A tyrosine on a helix of YdgT, a transcription modulator from Enterobacterales, sits at the centre of this site, with three side chains of the starting nanobody resting against it.

Target sequence: MTTYEYLLTFRRVNTPESLEKLFDHLNYSLADDAEIVNMYRAADHRRAELVSGGRLFDLGQVPKSVWRYVV

Starting nanobody (VHH) sequence: QVQLVESGGGLVQAGGSLRLSCAASGFTSDILYMGWYRQAPGKEREFVAAISVSGGDTYYADSVKGRFTISRDNAKNTVYLQMNSLKPEDTAVYYCAVTEFASPRYERAYAYWGQGTQVTVSS

Predicted starting complex, target first:
């Protein structure tokens, strides 16, 4: 799956708590390193959306100012 | 090229202290966390500590909390691990690593690893 396809998966959940549970599950279930990188990129993007009040951003369009709040 | 060089390992008696350093070069603005992992003989590599590059946020494994302190020198791109009250079970090869992802406790987040430095704690 691509980064965008993982992002759509993560957008099905709307709290940091549910995002991290889904992330943890995928981290231990995915075997392919290329899949892992795509999934991790999508997770960081979704973390940025959730700290922005749930505002949706296109990939590559998260403002630099938002990234300081993604921990 | 990102390069990570650990130093400060050695032999120490239980209850003693060591300070590990990791000198980093070739970093881009993409690095979010610097961390320490360790691997004891016959065991899987485990998370020890991590520190954020921008915010100074720190994370520790439960087994080292209160005894180990991670810190960073922004001017030198160096991370330190101060290890106090050392125990024989702390004996391991200690690796420095960096990640671009906001997942500092997850080993699979780390794309760049140092060569490791041996820490041996005798009883």
């Amino acid at each position: 799956m691509t980064t965008y396809e993982y992002l759509l998966t993560f957008r099905r959940v709307n709290t940091p708590e549910s995002l991290e549970k889904l992330f943890d599950h995928l981290n231990y279930s995915l075997a392919d390193d290329a899949e892992i990188v795509n999934m991790y990129r999508a997770a960081d993007h979704r973390r940025a959306e959730l700290v922005s009040g749930g505002r949706l951003f296109d990939l590559g369009q998260v403002p630099k100012s938002v990234w300081r709040y993604v921990v | 090229q990102v390069q990570l060089v650990e130093s400060g390992g050695g032999l120490v008696q239980a209850g003693g202290s060591l300070r590990l350093s990791c000198a980093a070069s070739g970093f881009t603005s993409d690095i979010l966390y610097m961390g320490w992992y360790r691997q004891a003989p016959g065991k899987e590599r485990e998370f020890v500590a991590a520190i954020s590059v921008s915010g100074g946020d720190t994370y520790y494994a439960d087994s080292v909390k209160g005894r180990f302190t991670i810190s960073r020198d922004n001017a030198k791109n160096t991370v330190y691990l101060q290890m106090n009250s050392l125990k024989p079970e702390d004996t391991a090869v200690y690796y420095c690593a960096v990640t671009e992802f906001a997942s500092p406790r997850y080993e699979r987040a780390y794309a760049y690893w140092g060569q490791g430095t041996q820490v041996t704690v005798s009883s």

All structures and outcomes here are computed, so the verdicts reflect predicted interfaces rather than measured affinities. Numbering runs sequentially along each chain and follows no antibody scheme.

The tyrosine is target Tyr40, and its partners are binder Phe101, Ser103 and Ala109, all in the CDR3 loop. Ala102, Tyr106 and Arg108 of the same loop complete the starting interface. Each variant is made from, and compared with, the best design so far, called the baseline.

## Ser103Lys

The Ser103Lys variant's predicted binding is far weaker than the baseline's. The serine lies against target Phe23 and Tyr40 and hydrogen-bonds to Arg47. Lysine gains a salt bridge to target Glu20, but gives up that hydrogen bond and the Tyr40 contact, and brings its positive charge close to Arg47. These costs plausibly outweigh the bridge.

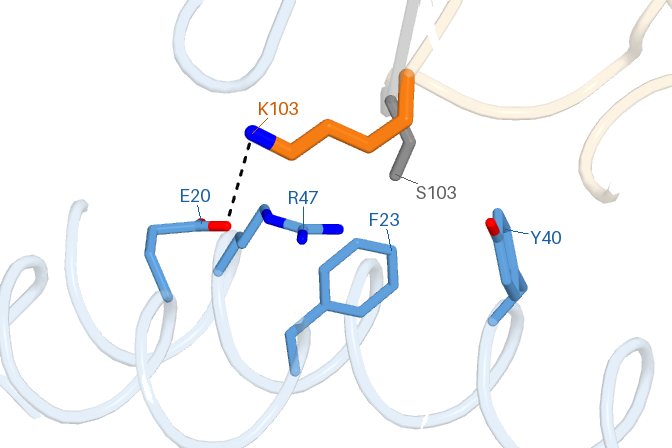
Ser103Lys, with the old side chain in gray, the new one in orange, and target Glu20, Phe23, Tyr40 and Arg47 in blue. In every panel, a dashed line is a polar contact in that particular model; some don't hold up in repeat predictions, and the text doesn't count them.

## Tyr106Leu

Judged against the baseline, the Tyr106Leu variant's modelled hold is far looser. This CDR3 tyrosine covers target Phe23, Asp24, Asn27 and Tyr28 and hydrogen-bonds to Asp24. The variant cannot be placed reliably, perhaps because leucine offers neither a broad ring nor a hydroxyl.

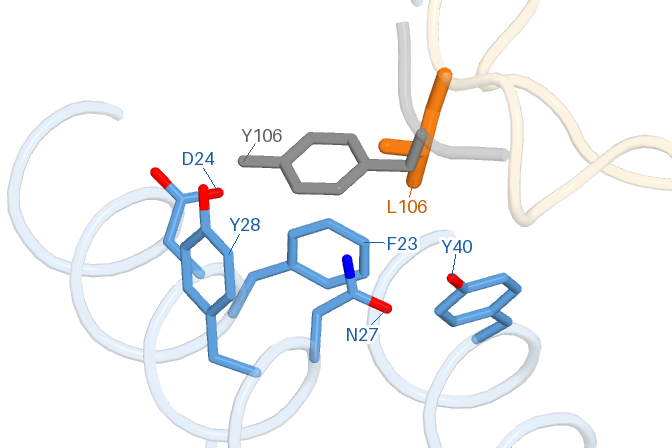
Tyr106Leu beside target Phe23, Asp24, Asn27 and Tyr28.

## Leu32Lys, Ser103Lys, Ala111Ser

Here Leu32Lys, Ser103Lys and Ala111Ser come together, and they enhance predicted binding. In CDR1, Leu32 has no steady contact, whereas Lys32 hydrogen-bonds to the backbone of target Trp67 and Val70. Lys103 again bridges to target Glu20 close to Arg47, this time keeping the Tyr40 contact. Binder position 111 has no lasting contact before or after, while Ala102 gains packing against target Val70 and Val71.

A lysine amine suits backbone carbonyls, and Ser103Lys alone fares badly, so Lys32 is a plausible contributor, though no variant isolates it. All three mutations carry forward.

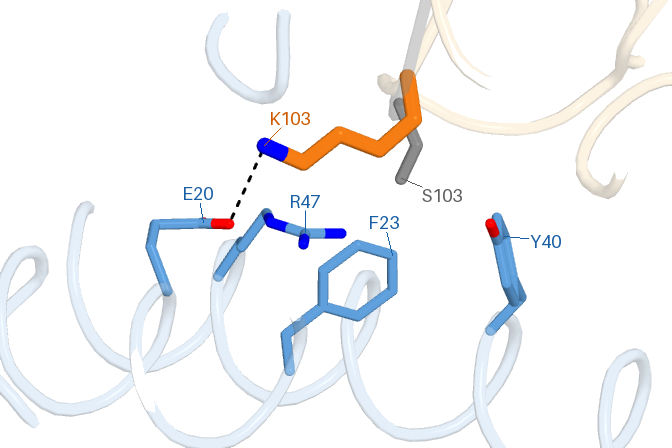
Ser103Lys among target Glu20, Phe23, Tyr40 and Arg47.

## Glu100Arg

Glu100Arg is predicted to make a far worse binder. The CDR3 glutamate only grazes target Arg41 and Asp44, and the variant has no dependable placement. Such light contacts do not explain the loss, although repulsion between the new arginine and target Arg41 is possible.

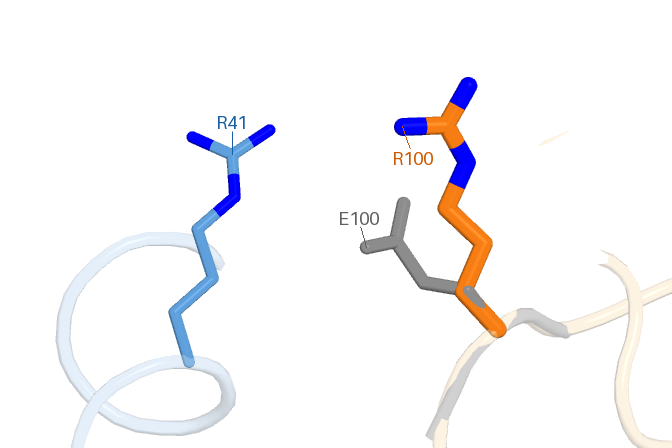
Glu100Arg overlaid on the baseline's pose, near target Arg41.

## Lys32Thr, Phe101Tyr, Ala102Leu

The variant with Lys32Thr, Phe101Tyr and Ala102Leu is expected to bind much less tightly than the baseline. No trustworthy arrangement emerges. Threonine may be too short to reach the target backbone at Trp67 and Val70, and leucine may crowd target Val70 and Val71 where alanine fits. Neither effect can be separated from that of the added hydroxyl at binder position 101.

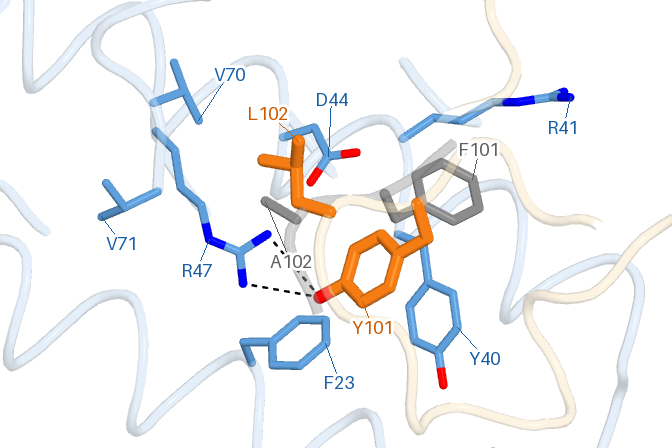
Phe101Tyr and Ala102Leu with target Tyr40, Arg41, Asp44, Val70 and Val71.

## Phe101Ala

With Phe101Ala, computed binding is far weaker than the baseline's. The phenyl ring spans target Tyr40, Arg41 and Asp44 along one helix face. A methyl group cannot cover that surface, which probably explains why the variant finds no convincing position.

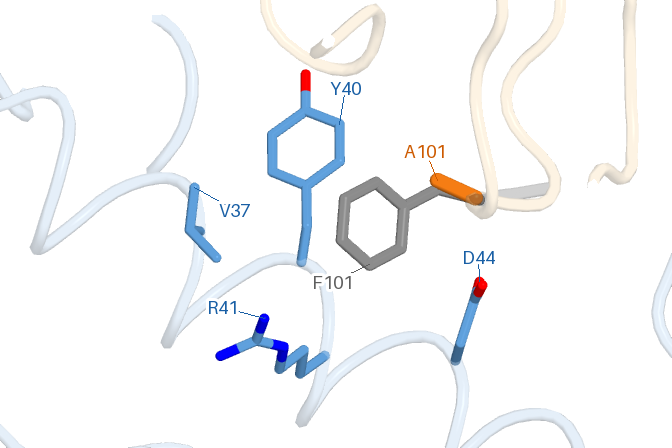
Phe101Ala laid onto the baseline's pose, with target Val37, Tyr40, Arg41 and Asp44.

## Ala109Asn

Against the baseline, the Ala109Asn variant's predicted grip is much looser. Alanine sets its methyl group against target Tyr40, while with asparagine the docking becomes uncertain. A larger, polar amide presumably fits poorly so close to the ring.

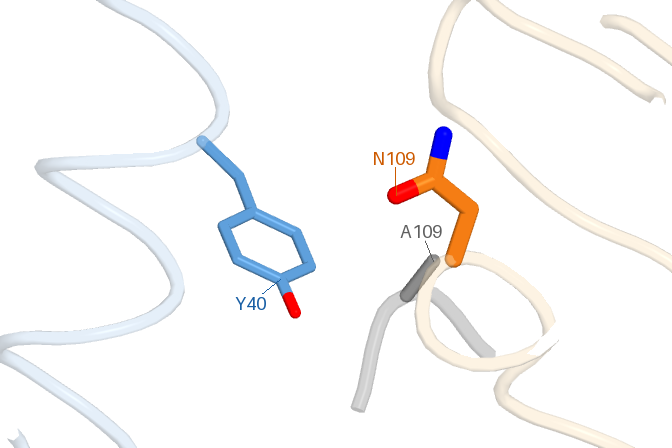
Ala109Asn next to target Tyr40.

## Tyr33Ile, Ala102Leu, Lys103Tyr

Tyr33Ile, Ala102Leu and Lys103Tyr together greatly diminish modelled binding. In the baseline, CDR1 Tyr33 just brushes target Val71, Ala102 sits against target Val70 and Val71, and Lys103 pairs with target Glu20. The new contacts cannot be trusted. Two adjacent bulky side chains may keep CDR3 from seating, but no single mutation can be blamed.

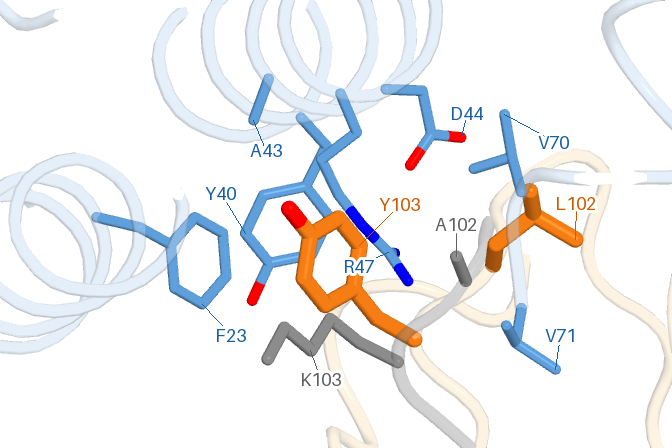
Lys103Tyr and Ala102Leu with target Phe23, Tyr40, Arg47, Val70 and Val71.

## Lys103Asn, Tyr106Glu, Arg108Trp

Combining Lys103Asn, Tyr106Glu and Arg108Trp gives a far worse binder in the prediction. Baseline Arg108 forms a salt bridge with target Asp33, hydrogen-bonds to the backbone of Asn27 and Leu30, and leans on Ile36. The variant, which has no settled placement, removes the charges paired with target Glu20 and Asp33 and puts an acid where tyrosine meets Asp24. Any of these changes could hurt.

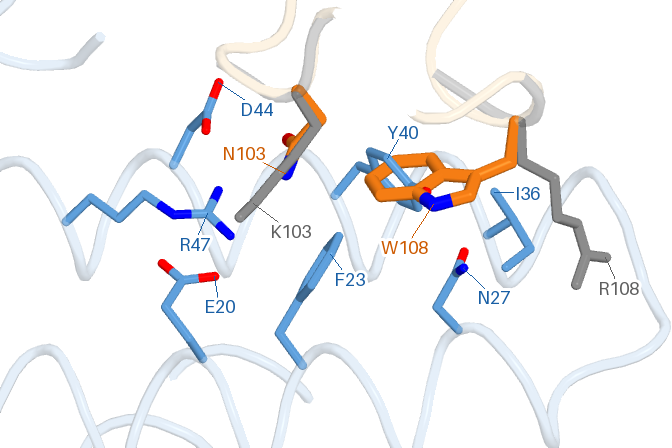
Arg108Trp and Lys103Asn overlaid on the baseline's pose, with target Glu20, Phe23, Asn27 and Ile36.

## Lys32Trp, Tyr106Asn, Ala109Tyr

The variant carrying Lys32Trp, Tyr106Asn and Ala109Tyr is predicted to bind far less tightly than the baseline. It loses the amine that reaches target Trp67 and Val70 and the ring that lies on Phe23, and adds bulk where a methyl meets Tyr40. Without a reliable structure, lost contacts and crowding both remain possible causes.

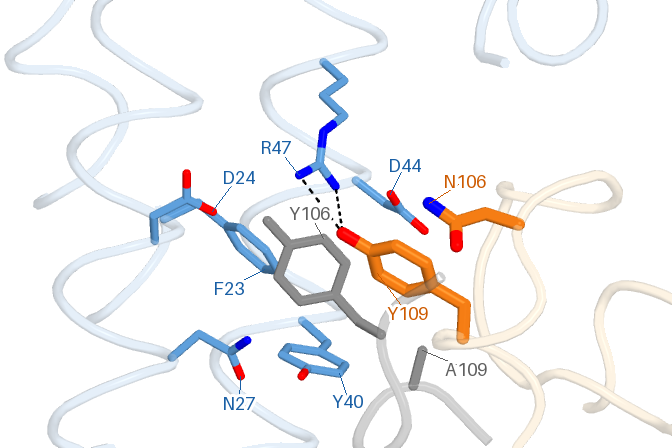
Ala109Tyr and Tyr106Asn with target Phe23, Asp24, Asn27 and Tyr40.

## Phe101Glu, Lys103Arg, Arg108Tyr

For Phe101Glu with Lys103Arg and Arg108Tyr, expected binding is much weaker than the baseline's. The complex is poorly defined. Binder position 103 keeps its charge, but glutamate replaces a ring beside target Asp44, and tyrosine cannot form the salt bridge to target Asp33. Charge mismatch is a reasonable guess.

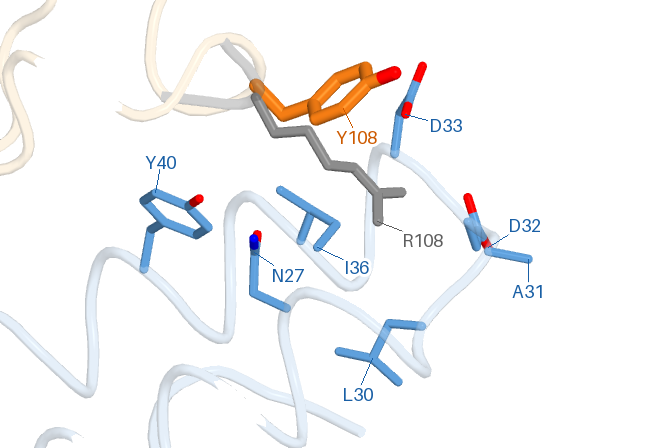
Arg108Tyr laid onto the baseline's pose, with target Asn27, Leu30, Asp33 and Ile36.

## Ala102Tyr

Compared with the baseline, the Ala102Tyr variant's computed hold is looser. The backbone hydrogen bond to target Asp44 survives, and side-chain packing shifts from target Val70 and Val71 to Asp44, Trp67 and Val70. Binder Phe101 picks up target Val37, but Lys32 loses its hydrogen bond to the target's Val70 backbone. The ring seems to fit only by disturbing a neighbouring interaction.

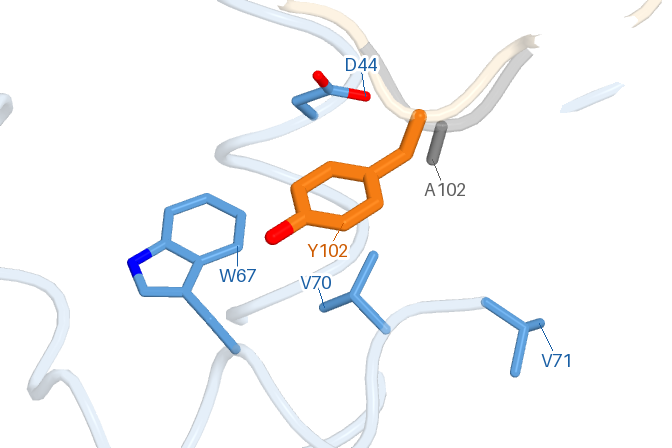
Ala102Tyr among target Asp44, Trp67, Val70 and Val71.

## Phe101Tyr, Ala102Thr, Arg108Tyr

Here Phe101Tyr, Ala102Thr and Arg108Tyr are combined, and predicted binding falls steeply. No dependable geometry results. Losing arginine's bonds to target Asn27, Leu30 and Asp33 could be responsible, as could a branched threonine beside target Val70 and Val71. The three mutations' shares are unknown.

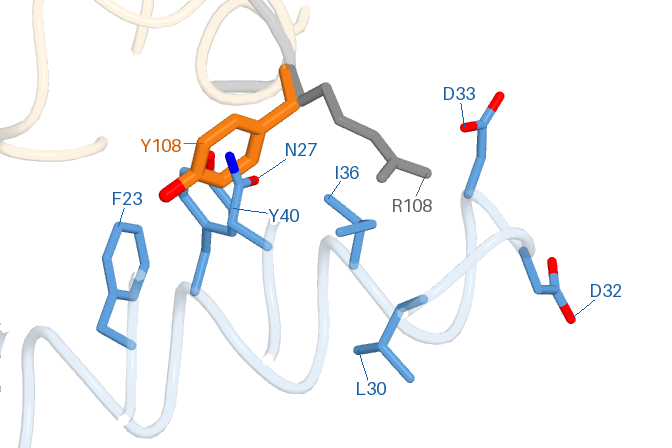
Arg108Tyr superimposed on the baseline's pose, near target Asn27, Leu30, Asp33 and Ile36.

## Ala102Ser, Lys103Gly, Tyr106His

Ala102Ser, Lys103Gly and Tyr106His together are modelled as making a worse binder. Serine adds hydrogen bonds to target Asp44 and Arg47 but loses Val70. Glycine gives up all of lysine's contacts and merely skims target Val71. Histidine rests on target Phe23 and Tyr40 without tyrosine's bond to Asp24, and binder Phe101 slips off target Asp44. The new hydrogen bonds apparently fail to cover these losses.

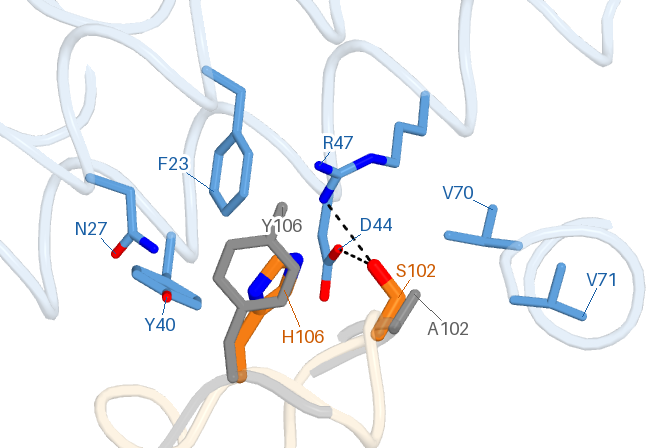
Ala102Ser and Tyr106His with target Phe23, Tyr40, Asp44, Arg47 and Val71.

## Lys103Ala

The Lys103Ala variant is predicted to bind more tightly than the baseline. Alanine keeps the packing against target Phe23 and Tyr40, while shedding both the Glu20 salt bridge and the positive charge beside Arg47. Binder Tyr106 also regains packing against target Asp24. Relief from repulsion or crowding seems worth more than the bridge, consistent with Ser103Lys alone. Ala103 carries forward, alongside Lys32 and Ser111.

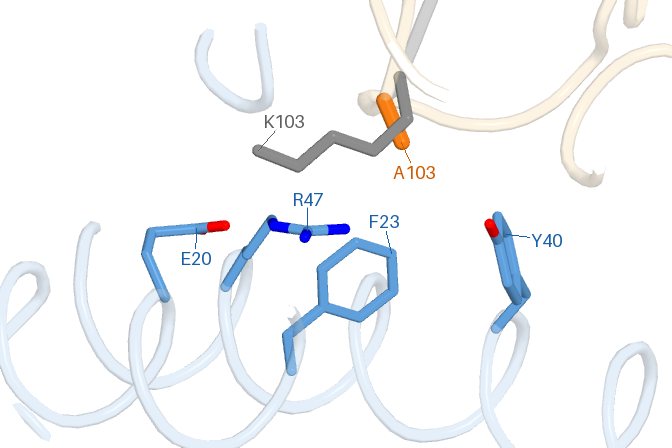
Lys103Ala with target Glu20, Phe23, Tyr40 and Arg47.

## Tyr33Phe, Phe101Met, Tyr106Leu

With Tyr33Phe, Phe101Met and Tyr106Leu, modelled binding is far weaker than the baseline's. Binder Tyr33 hardly meets the target, but the other two mutations remove the rings lying on target Tyr40 and Phe23, and the variant cannot be docked with confidence. Tyr106Leu is very costly alone in the starting design, so it may suffice here.

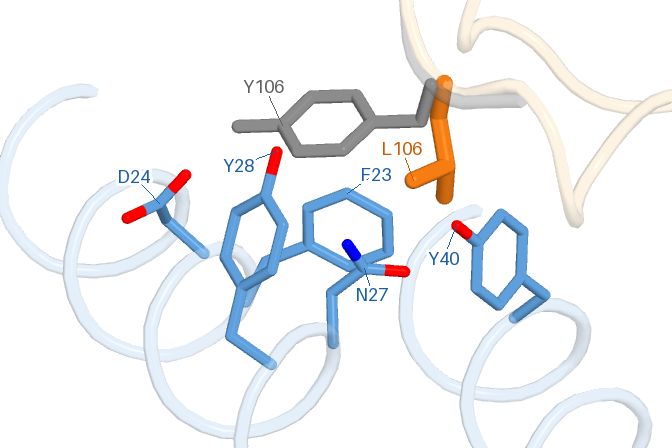
Tyr106Leu overlaid on the baseline's pose, with target Phe23, Asp24, Asn27 and Tyr28.

## Phe101Trp, Ala103Leu, Tyr106Val

Judged against the baseline, the variant with Phe101Trp, Ala103Leu and Tyr106Val has a far looser predicted hold. Two side chains touching target Tyr40 grow, while valine lacks the ring and hydroxyl that meet target Phe23 and Asp24. The placement is unreliable, so crowding and lost contacts cannot be told apart.

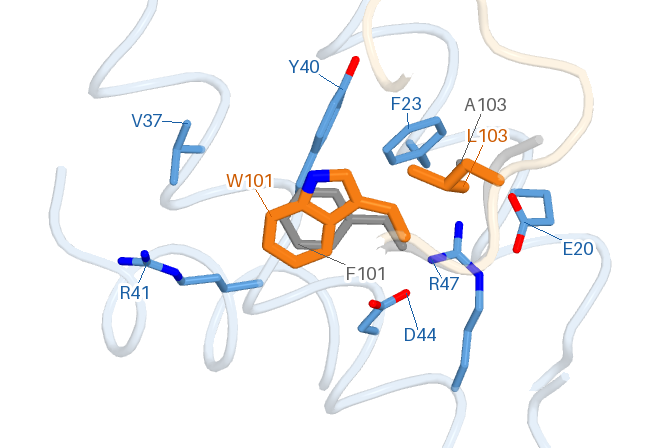
Phe101Trp and Ala103Leu with target Phe23, Tyr40, Arg41, Asp44 and Arg47.

## Arg108Glu

Arg108Glu sharply diminishes computed binding. Arginine donates hydrogen bonds to the target backbone at Asn27 and Leu30 and pairs with Asp33. Glutamate cannot donate those bonds and would be expected to repel the aspartate, which likely explains why no clear complex is predicted.

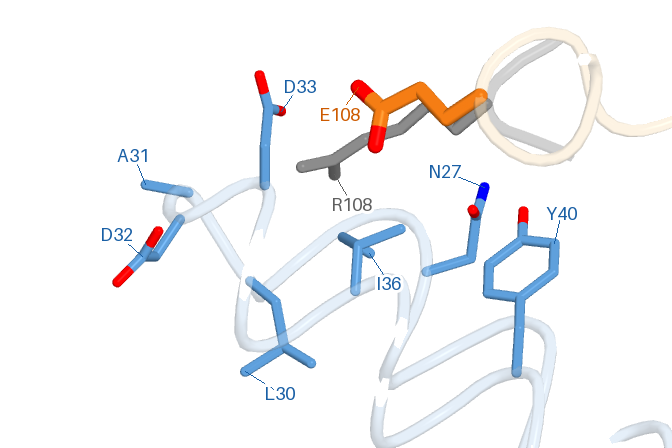
Arg108Glu laid onto the baseline's pose, with target Asn27, Leu30, Asp32, Asp33 and Ile36.

## Phe101Tyr

Phe101Tyr is predicted to be a roughly neutral change. Tyrosine covers target Tyr40, Arg41 and Asp44 just as phenylalanine does, and binder Arg108 gains a hydrogen bond to the backbone of target Ala31. The shared ring seems to do the work, which suggests that the earlier variants containing Phe101Tyr suffer mainly from their other mutations. The baseline keeps Phe101.

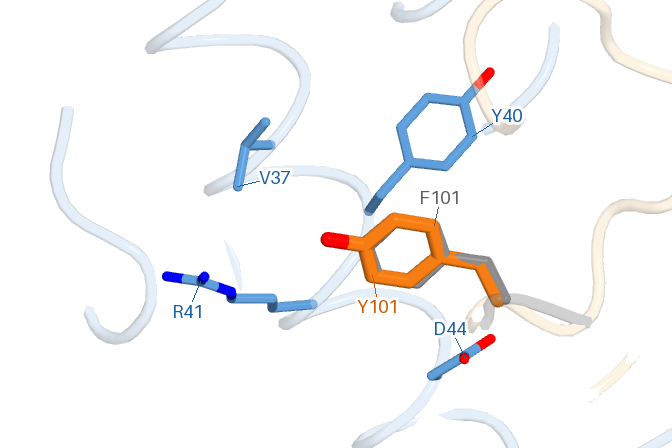
Phe101Tyr beside target Val37, Tyr40, Arg41 and Asp44.

## What YdgT wants from a binder

The best design is the Lys103Ala variant, which differs from the start by Leu32Lys, Ser103Ala and Ala111Ser. Its interface is confidently modelled, and its predicted binding is far better than the starting nanobody's.

Final sequence: QVQLVESGGGLVQAGGSLRLSCAASGFTSDIKYMGWYRQAPGKEREFVAAISVSGGDTYYADSVKGRFTISRDNAKNTVYLQMNSLKPEDTAVYYCAVTEFAAPRYERAYSYWGQGTQVTVSS

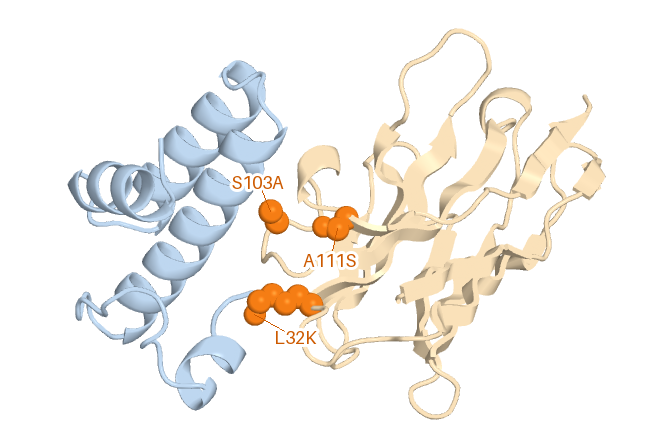
The whole final complex, with the target in pale blue, the binder in pale orange and the side chains that differ from the start as orange spheres.

The predictions favor a CDR3 with three anchors. Position 101 takes phenylalanine or tyrosine over target Tyr40, Arg41 and Asp44. Tyr106 supplies a ring for target Phe23 and a hydrogen bond for Asp24. Arg108 supplies a positive charge for target Asp33 and donors for the nearby backbone.

Between these anchors they favor small side chains, with alanine at binder positions 102, 103 and 109. In CDR1, Lys32 extends the interface to the target's C-terminal backbone, although its contribution is never separated from that of Ser111.

The predictions argue against removing either anchoring ring, reversing the charge at binder position 100 or 108, adding bulk at 102 or 109, or placing a positive charge at 103 beside target Arg47.